A nanobody against a Porphyromonas redox-active protein

The surface covered by this nanobody, on a redox-active protein from an unclassified Porphyromonas, was formed by several helices and their adjoining loops. It offered a cluster of leucines, bordered by polar side chains and exposed backbone. All structures and outcomes here were predicted computationally, and none was checked by experiment.

Target sequence: MASTFFHNASNNWNCAQSVHKSQQELTGLTDDDIELIYRSKGGGRAEGGMCGAIYAASSLINAEHSAQLIETFRQRAGGLTCAELKGKYNRPCSALVDMAQEILLATQATLNEENR

Starting nanobody: QVQLQESGGGTVQPGGSLKLSCSAAPEIIRAVLHIGWFRQAPGQEREFVAGIRWRLGTTYYADSVKGRFTISRDNAMNAVYLQMNSVKAEDTAVYYCAAHRGINRLRSESDVDYWGQGTQVTVSS

Co-folded model of the target and the binder:
């Protein structure tokens, strides 16, 4: 579960870093890479105020397929921005992190099917 | 500015060997998780050949080339290589270096975020 990395004692990682950490065995990014690259993508600081969890998940899928992943998240979570998700719908960040991870893994499984 | 640049194409006899190279710009290496090769024969769509997870080094291949082609990397040179052995007439194609940022394997053109310009490989008797 990506939420196990969210605000963990060792790193105090944000939503974006937590999603990236959850995929570390597939990315090969080090903990230092995750700190350097994705620290600035949490707390509504991603472009357009986007939720860091879905921002990170969309960065882990190629561009042609990222729009569908983002739309799936929007439908399930009720929005895309921190303002919408926390202010309007009061969604807990740990749930958003795990939702983004689930959608990413489902999208990846579809893309990895042979004979498509 | 050139993001992916292939080299090493040429003419080779059936059963022979050829090594292709792909040089990646530093910004591409930082952005992508997979680098690999596609090929396109005349009148056909580009098809996947081989891929490598850049940071992890794990490799994967299309069934049609498995056992004959080997993909490898050189981290210091930001380069990926395709060693083509036991080549056949059906290996004649333009070979493209390809890369993408996603965690899924390269399998189809729709997975690719960055393309090279291509290098011709001709297998002729």
């Amino acid at each position: 579960m990506a939420s196990t990395f969210f605000h963990n004692a060792s790193n105090n990682w944000n939503c974006a870093q937590s999603v990236h950490k959850s995929q570390q065995e597939l990315t090969g990014l080090t903990d230092d890479d995750i700190e350097l690259i994705y620290r600035s993508k949490g707390g509504g600081r991603a472009e357009g105020g986007m939720c860091g969890a879905i921002y990170a998940a969309s960065s882990l899928i190629n561009a042609e397929h990222s729009a569908q992943l983002i739309e799936t998240f929007r439908q399930r979570a009720g929005g895309l921005t921190c303002a919408e998700l926390k202010g309007k719908y009061n969604r807990p960040c740990s749930a958003l992190v795990d939702m983004a991870q689930e959608i990413l893994l489902a999208t990846q499984a579809t893309l990895n099917e042979e004979n498509r | 500015q050139v993001q992916l640049q292939e080299s090493g194409g040429g003419t080779v006899q059936p059963g022979g060997s050829l090594k292709l190279s792909c040089s990646a710009a530093p910004e591409i290496i930082r952005a992508v998780l997979h680098i690999g090769w596609f090929r396109q024969a005349p009148g056909q769509e580009r098809e996947f050949v081989a891929g490598i997870r850049w940071r992890l080094g794990t490799t994967y291949y299309a069934d049609s080339v498995k056992g004959r082609f080997t993909i490898s990397r050189d981290n210091a040179m930001n380069a990926v290589y395709l060693q083509m052995n036991s080549v056949k007439a059906e290996d004649t194609a333009v070979y493209y270096c390809a890369a993408h940022r996603g965690i899924n394997r390269l399998r189809s053109e729709s997975d690719v975020d960055y393309w090279g310009q291509g290098t011709q490989v001709t297998v002729s008797s």

Numbering runs sequentially along each chain and follows no antibody scheme. The binder's CDR1 and CDR2 lay against target residues Leu26 to Leu29, while CDR3 reached from the leucine cluster to the loop around target Asn62. Each variant was made from, and compared with, the best design so far, called the parent sequence.

The first substitution was R101S in CDR3. Binder Arg101 hydrogen-bonded to the backbone of target Ser58 and Ile61 and rested against Asn62 and Ala63. The variant ranked worse than the parent sequence. It could not be placed reliably on the target, probably because serine is too short to reach those backbone groups.

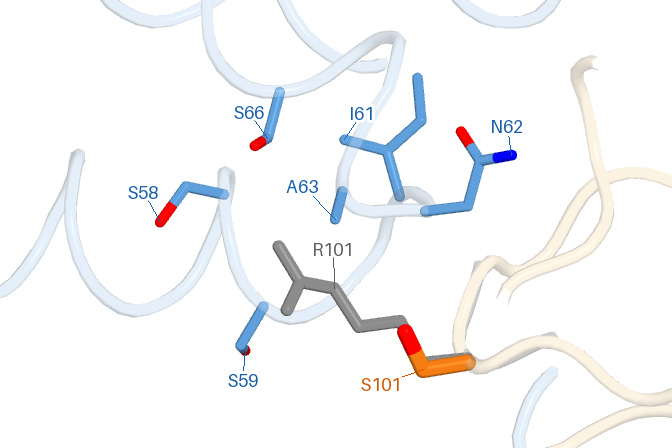
R101S, with the old side chain in gray, the new one in orange, and target residues including Ser58, Ile61 and Asn62 in blue. Dashes in these pictures mark polar contacts in a single prediction; some don't hold up in repeat predictions, and the text doesn't count them.

In CDR2, R55N replaced an arginine that lay across target Gly28 and Leu29. Predicted binding was greatly reduced, and no dependable binding mode emerged. Arginine's long side chain may have covered this loop in a way that the shorter asparagine could not.

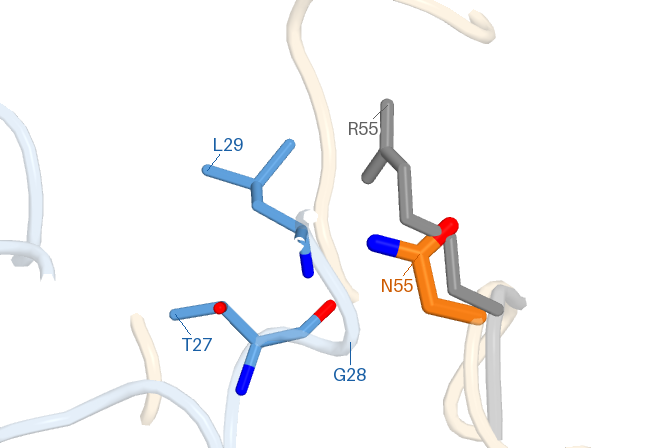
R55N overlaid on the parent's pose, beside target Thr27, Gly28 and Leu29.

R55S put a serine at the same position over target Gly28 and Leu29. It scored far below the parent sequence, with its placement uncertain. Both replacements removed length and positive charge together, so either property could have been what mattered.

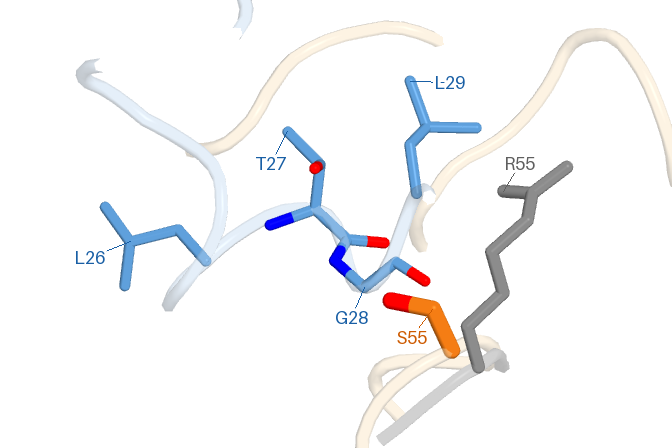
R55S overlaid on the parent's pose, along target Leu26 to Leu29.

L33E/L56Y/H100Q changed all three CDRs. Binder Leu33 had touched target Thr27, binder Leu56 had met Leu26 and Gly28, and binder His100 had leaned on Asn62. The combination ranked far worse and gave no trustworthy complex. A charge at 33 or a bulky ring at 56 could have spoiled the packing, but the effects could not be separated.

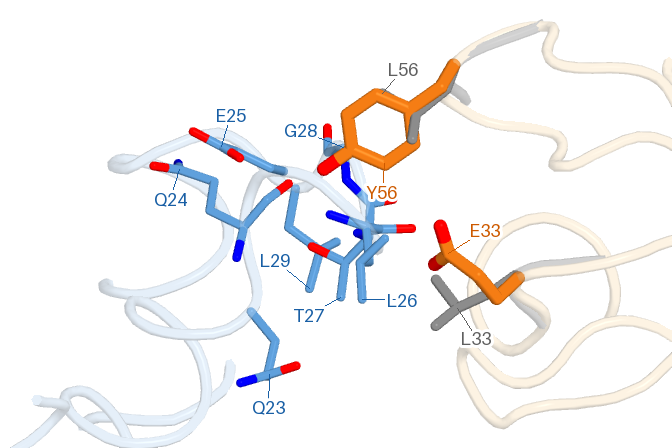
L33E and L56Y overlaid on the parent's pose, facing target Gln23 to Leu29.

L33P altered only the CDR1 leucine next to target Thr27. It was predicted to be very harmful, and the binder's position was left unresolved. Proline gives up leucine's reach and restricts the backbone, either of which might have disturbed this contact.

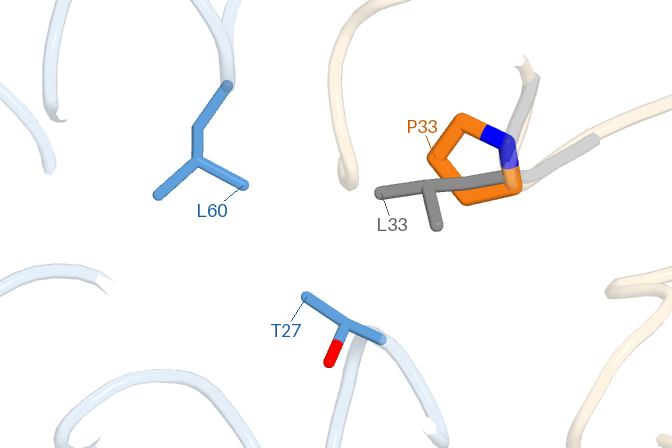
L33P overlaid on the parent's pose, near target Thr27 and Leu60.

I103P/N104S/D113E fell within CDR3. Binder Ile103 sat among target Gln23, Leu26, Leu60, Leu104 and Gln108, and its backbone hydrogen-bonded to that of Leu60. Binder Asn104 touched target Leu111, while binder Asp113 met Asn62 and bonded to the backbone of Ala63. This variant scored far below the parent sequence and had no well-defined pose. The proline was a plausible cause, though this variant alone could not establish that.

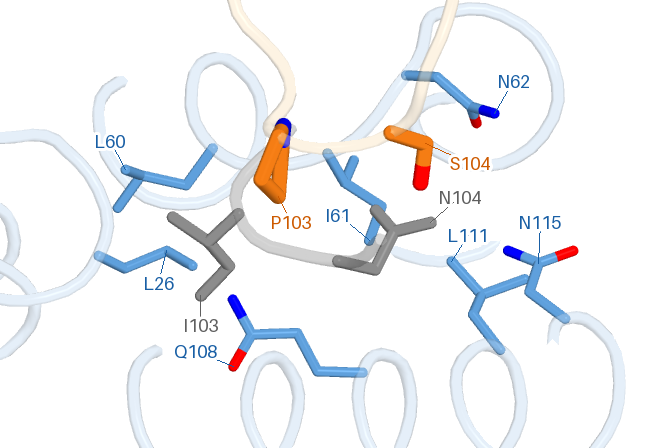
I103P and N104S, with target residues including Leu26, Leu60, Gln108 and Leu111.

R53Y exchanged a CDR2 arginine that only grazed target Leu26. Predicted binding was essentially unchanged, and the substitution was not carried forward. The tyrosine hydrogen-bonded to the backbone of target Ser59, but the binder sat in a different pose, so this bond was not simply an addition to the existing interface.

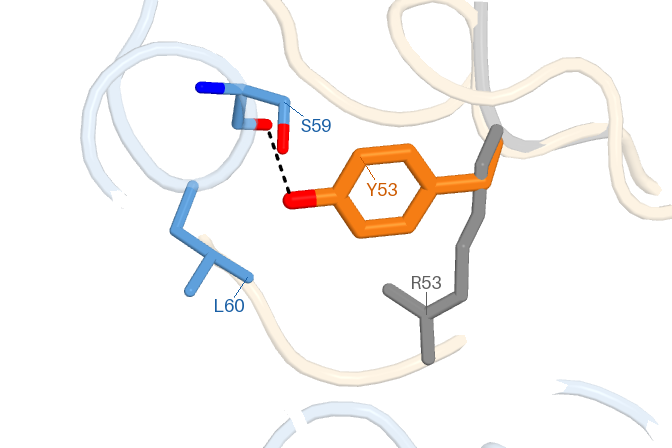
R53Y near target Ser59 and Leu60, with the parent binder overlaid on the variant's pose.

L56R introduced a charge where the binder's leucine had rested on target Leu26 and Gly28. The variant ranked worse. Its contacts could not be assigned with confidence, but a long, charged side chain was presumably a poor match for this small nonpolar patch.

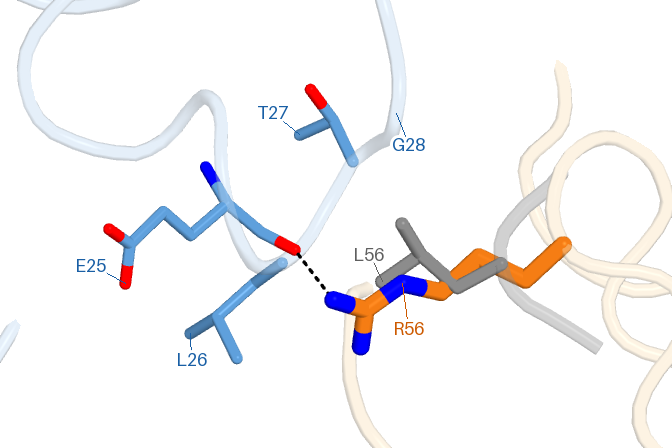
L56R beside target Glu25, Leu26, Thr27 and Gly28.

L33D/L56I/R107Y replaced the two binder leucines that covered target Leu26 to Gly28, along with a CDR3 arginine that had no lasting contact. Predicted binding was sharply reduced, and no clear pose remained. Aspartate is costly to shield from water, and even isoleucine differs from leucine in shape, but no single substitution could be blamed.

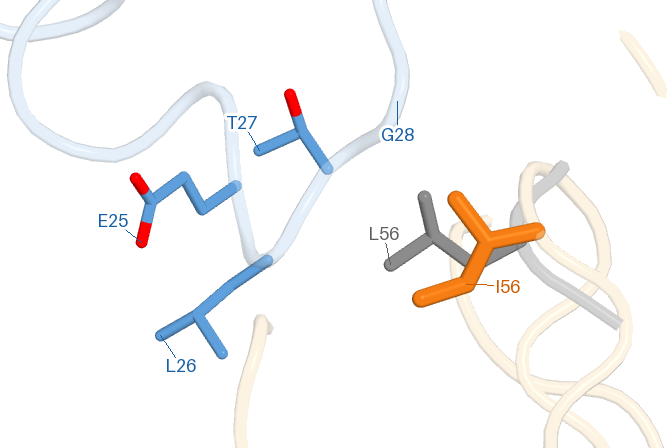
L56I overlaid on the parent's pose, next to target Glu25 to Gly28.

I103P on its own changed the isoleucine that sat in the target's leucine cluster and paired with the backbone of Leu60. It ranked far worse, again without a reliable complex, so the proline was enough to cause a loss like that of I103P/N104S/D113E. Proline lacks a backbone NH and has a very different shape, which probably compromised both pairing and packing.

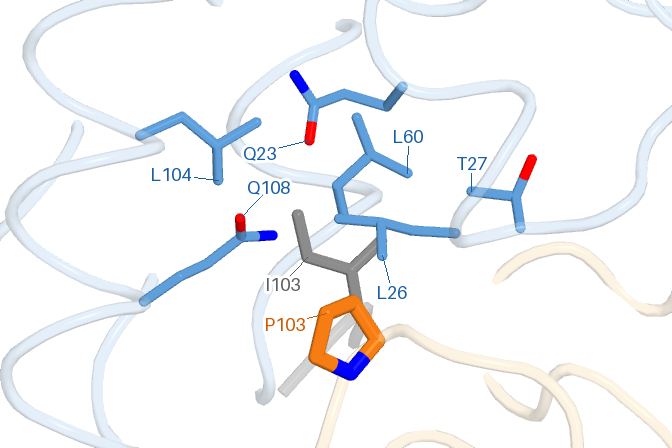
I103P among target Gln23, Leu26, Leu60, Leu104 and Gln108.

R107L replaced the CDR3 arginine that had no steady partner on the target. This variant ranked better and became the parent sequence. The leucine settled against target Asn115, and binder Ser110 and Asp111 gained hydrogen bonds to target His65. A shorter, uncharged side chain may have let this stretch of CDR3 lie more snugly.

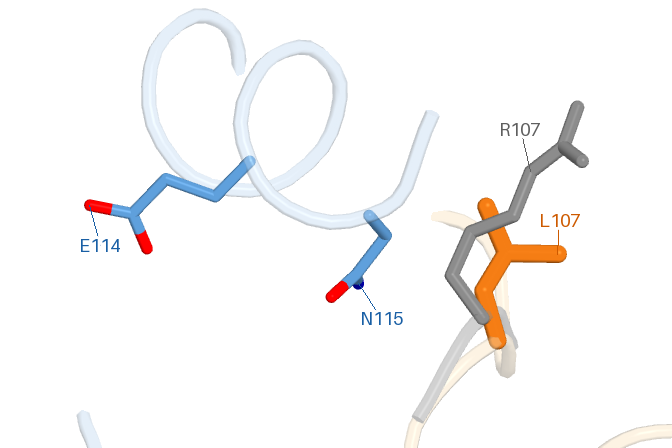
R107L beside target Glu114 and Asn115.

On that background, N104T changed the binder asparagine that touched target Leu111. It scored far below the parent sequence, and its placement was doubtful. Threonine branches close to the backbone and may have fitted poorly in the loop as it then stood, but there were no dependable contacts to explain the loss.

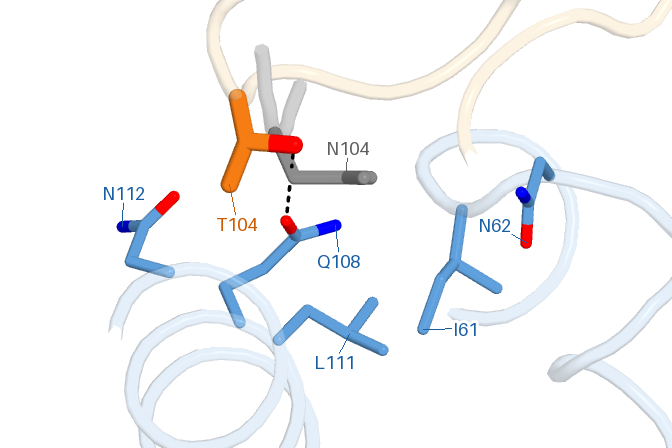
N104T with target Asn62, Gln108, Leu111 and Asn112.

I103F put an aromatic ring where the binder's isoleucine had nestled among target Leu26, Leu60 and Leu104. The substitution was predicted to be very harmful, and no convincing pose was found. Together with the proline result, this suggested that the site depended on isoleucine's size and shape, and that hydrophobicity alone was not enough.

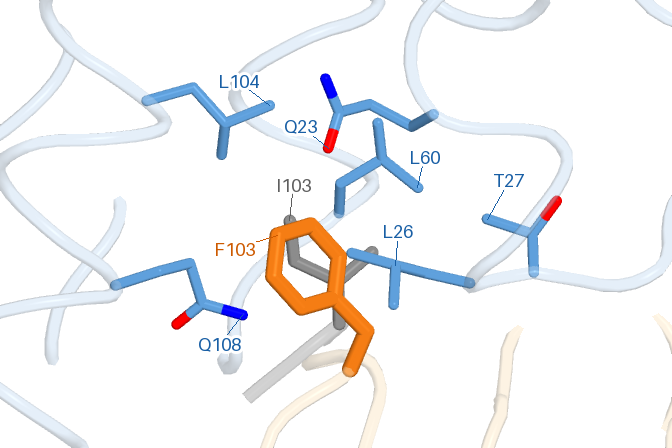
I103F among target Leu26, Leu60, Leu104 and Gln108.

L33K placed a lysine at the binder's contact with target Thr27. The variant ranked far worse. Lysine still touched Thr27, but CDR3 loosened: binder Arg101 lost its packing against target Asn62, binder Ile103 lost Leu104, and binder Ser110 lost its backbone hydrogen bond to His65. Since every variant lacking Leu33 fared badly, that leucine may have helped seat the binder as a whole.

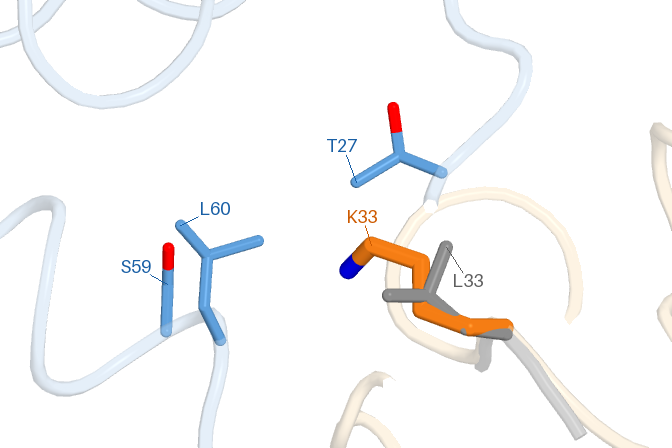
L33K near target Thr27, Ser59 and Leu60.

H100S shortened the CDR3 histidine that leaned on target Asn62. Predicted binding was improved, and the substitution joined R107L in the parent sequence. Serine itself hardly reached Asn62, but binder Asn104 now hydrogen-bonded to that residue. Removing the ring perhaps gave the loop room to adjust.

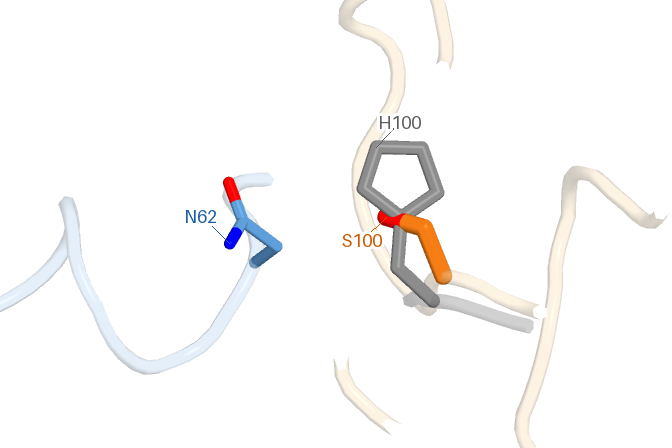
H100S beside target Asn62.

In N104T/L106I/S108W, binder Asn104 had been bonded to target Asn62 and in contact with Leu111, whereas binder Leu106 and Ser108 had no persistent contacts. The variant scored above the parent sequence, and all three substitutions were kept. Thr104 gave up the Asn62 bond and lay against target Gln108, Leu111 and Asn112, and Trp108 met target Arg116. Ile106 found no steady partner, and binder Ile103 lost touch with target Gln23. Tryptophan's broad ring suits packing against arginine and may have contributed, but it was never tested alone. N104T by itself had ranked far worse, so its effect apparently depended on its companions, on Ser100, or on both.

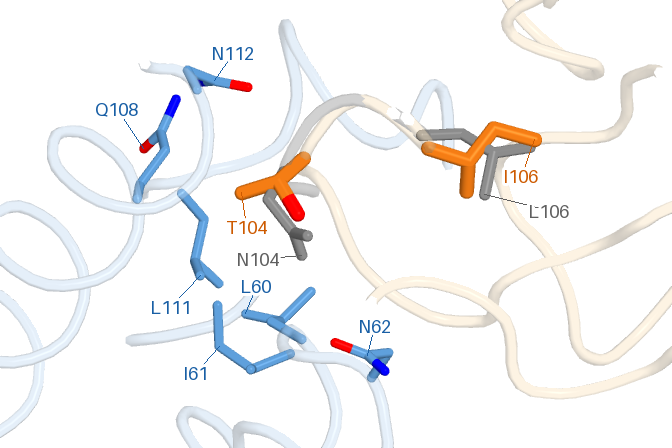
N104T and L106I, with target residues including Asn62, Gln108, Leu111 and Asn112.

The best design overall was therefore H100S/N104T/L106I/R107L/S108W. It ranked far better than the starting nanobody, and its interface was predicted with confidence.

Final nanobody: QVQLQESGGGTVQPGGSLKLSCSAAPEIIRAVLHIGWFRQAPGQEREFVAGIRWRLGTTYYADSVKGRFTISRDNAMNAVYLQMNSVKAEDTAVYYCAASRGITRILWESDVDYWGQGTQVTVSS

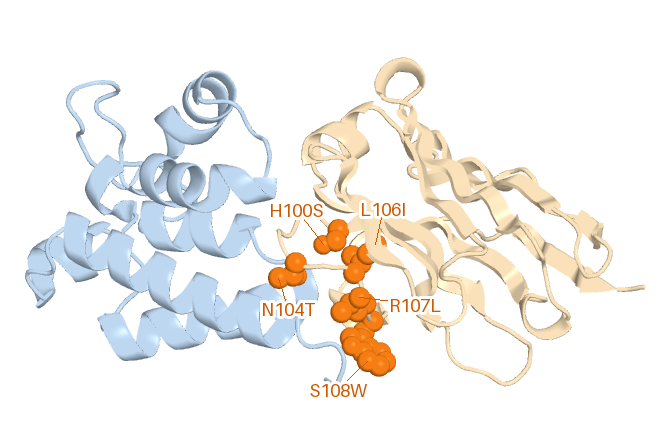
The whole final complex, with the target in pale blue, the binder in pale orange and the side chains that differ from the start as orange spheres.

The predictions favored a binder anchored by two CDR3 residues: an isoleucine at 103, fitted against target Leu26, Leu60 and Gln108 with its backbone paired to Leu60, and an arginine at 101, long enough to reach the backbone of target Ser58 and Ile61. Along target Leu26 to Leu29, they favored leucines at binder positions 33 and 56 and an arginine at 55, which in the final model also formed a salt bridge with target Asp33. Binder Ser110, Asp111 and Asp113 supplied hydrogen bonds around target Asn62, Ala63 and His65, although none was varied alone.

The room for predicted improvement lay in CDR3 around those anchors. A small serine was preferred at 100 and a leucine at 107, while Thr104, Ile106 and Trp108 were favored as a set, extending the packing along the target's C-terminal end. The predictions argued against proline or phenylalanine at 103, short polar residues at 55 or 101, proline or a charge at 33, arginine at 56, and threonine at 104 without the accompanying changes in the loop.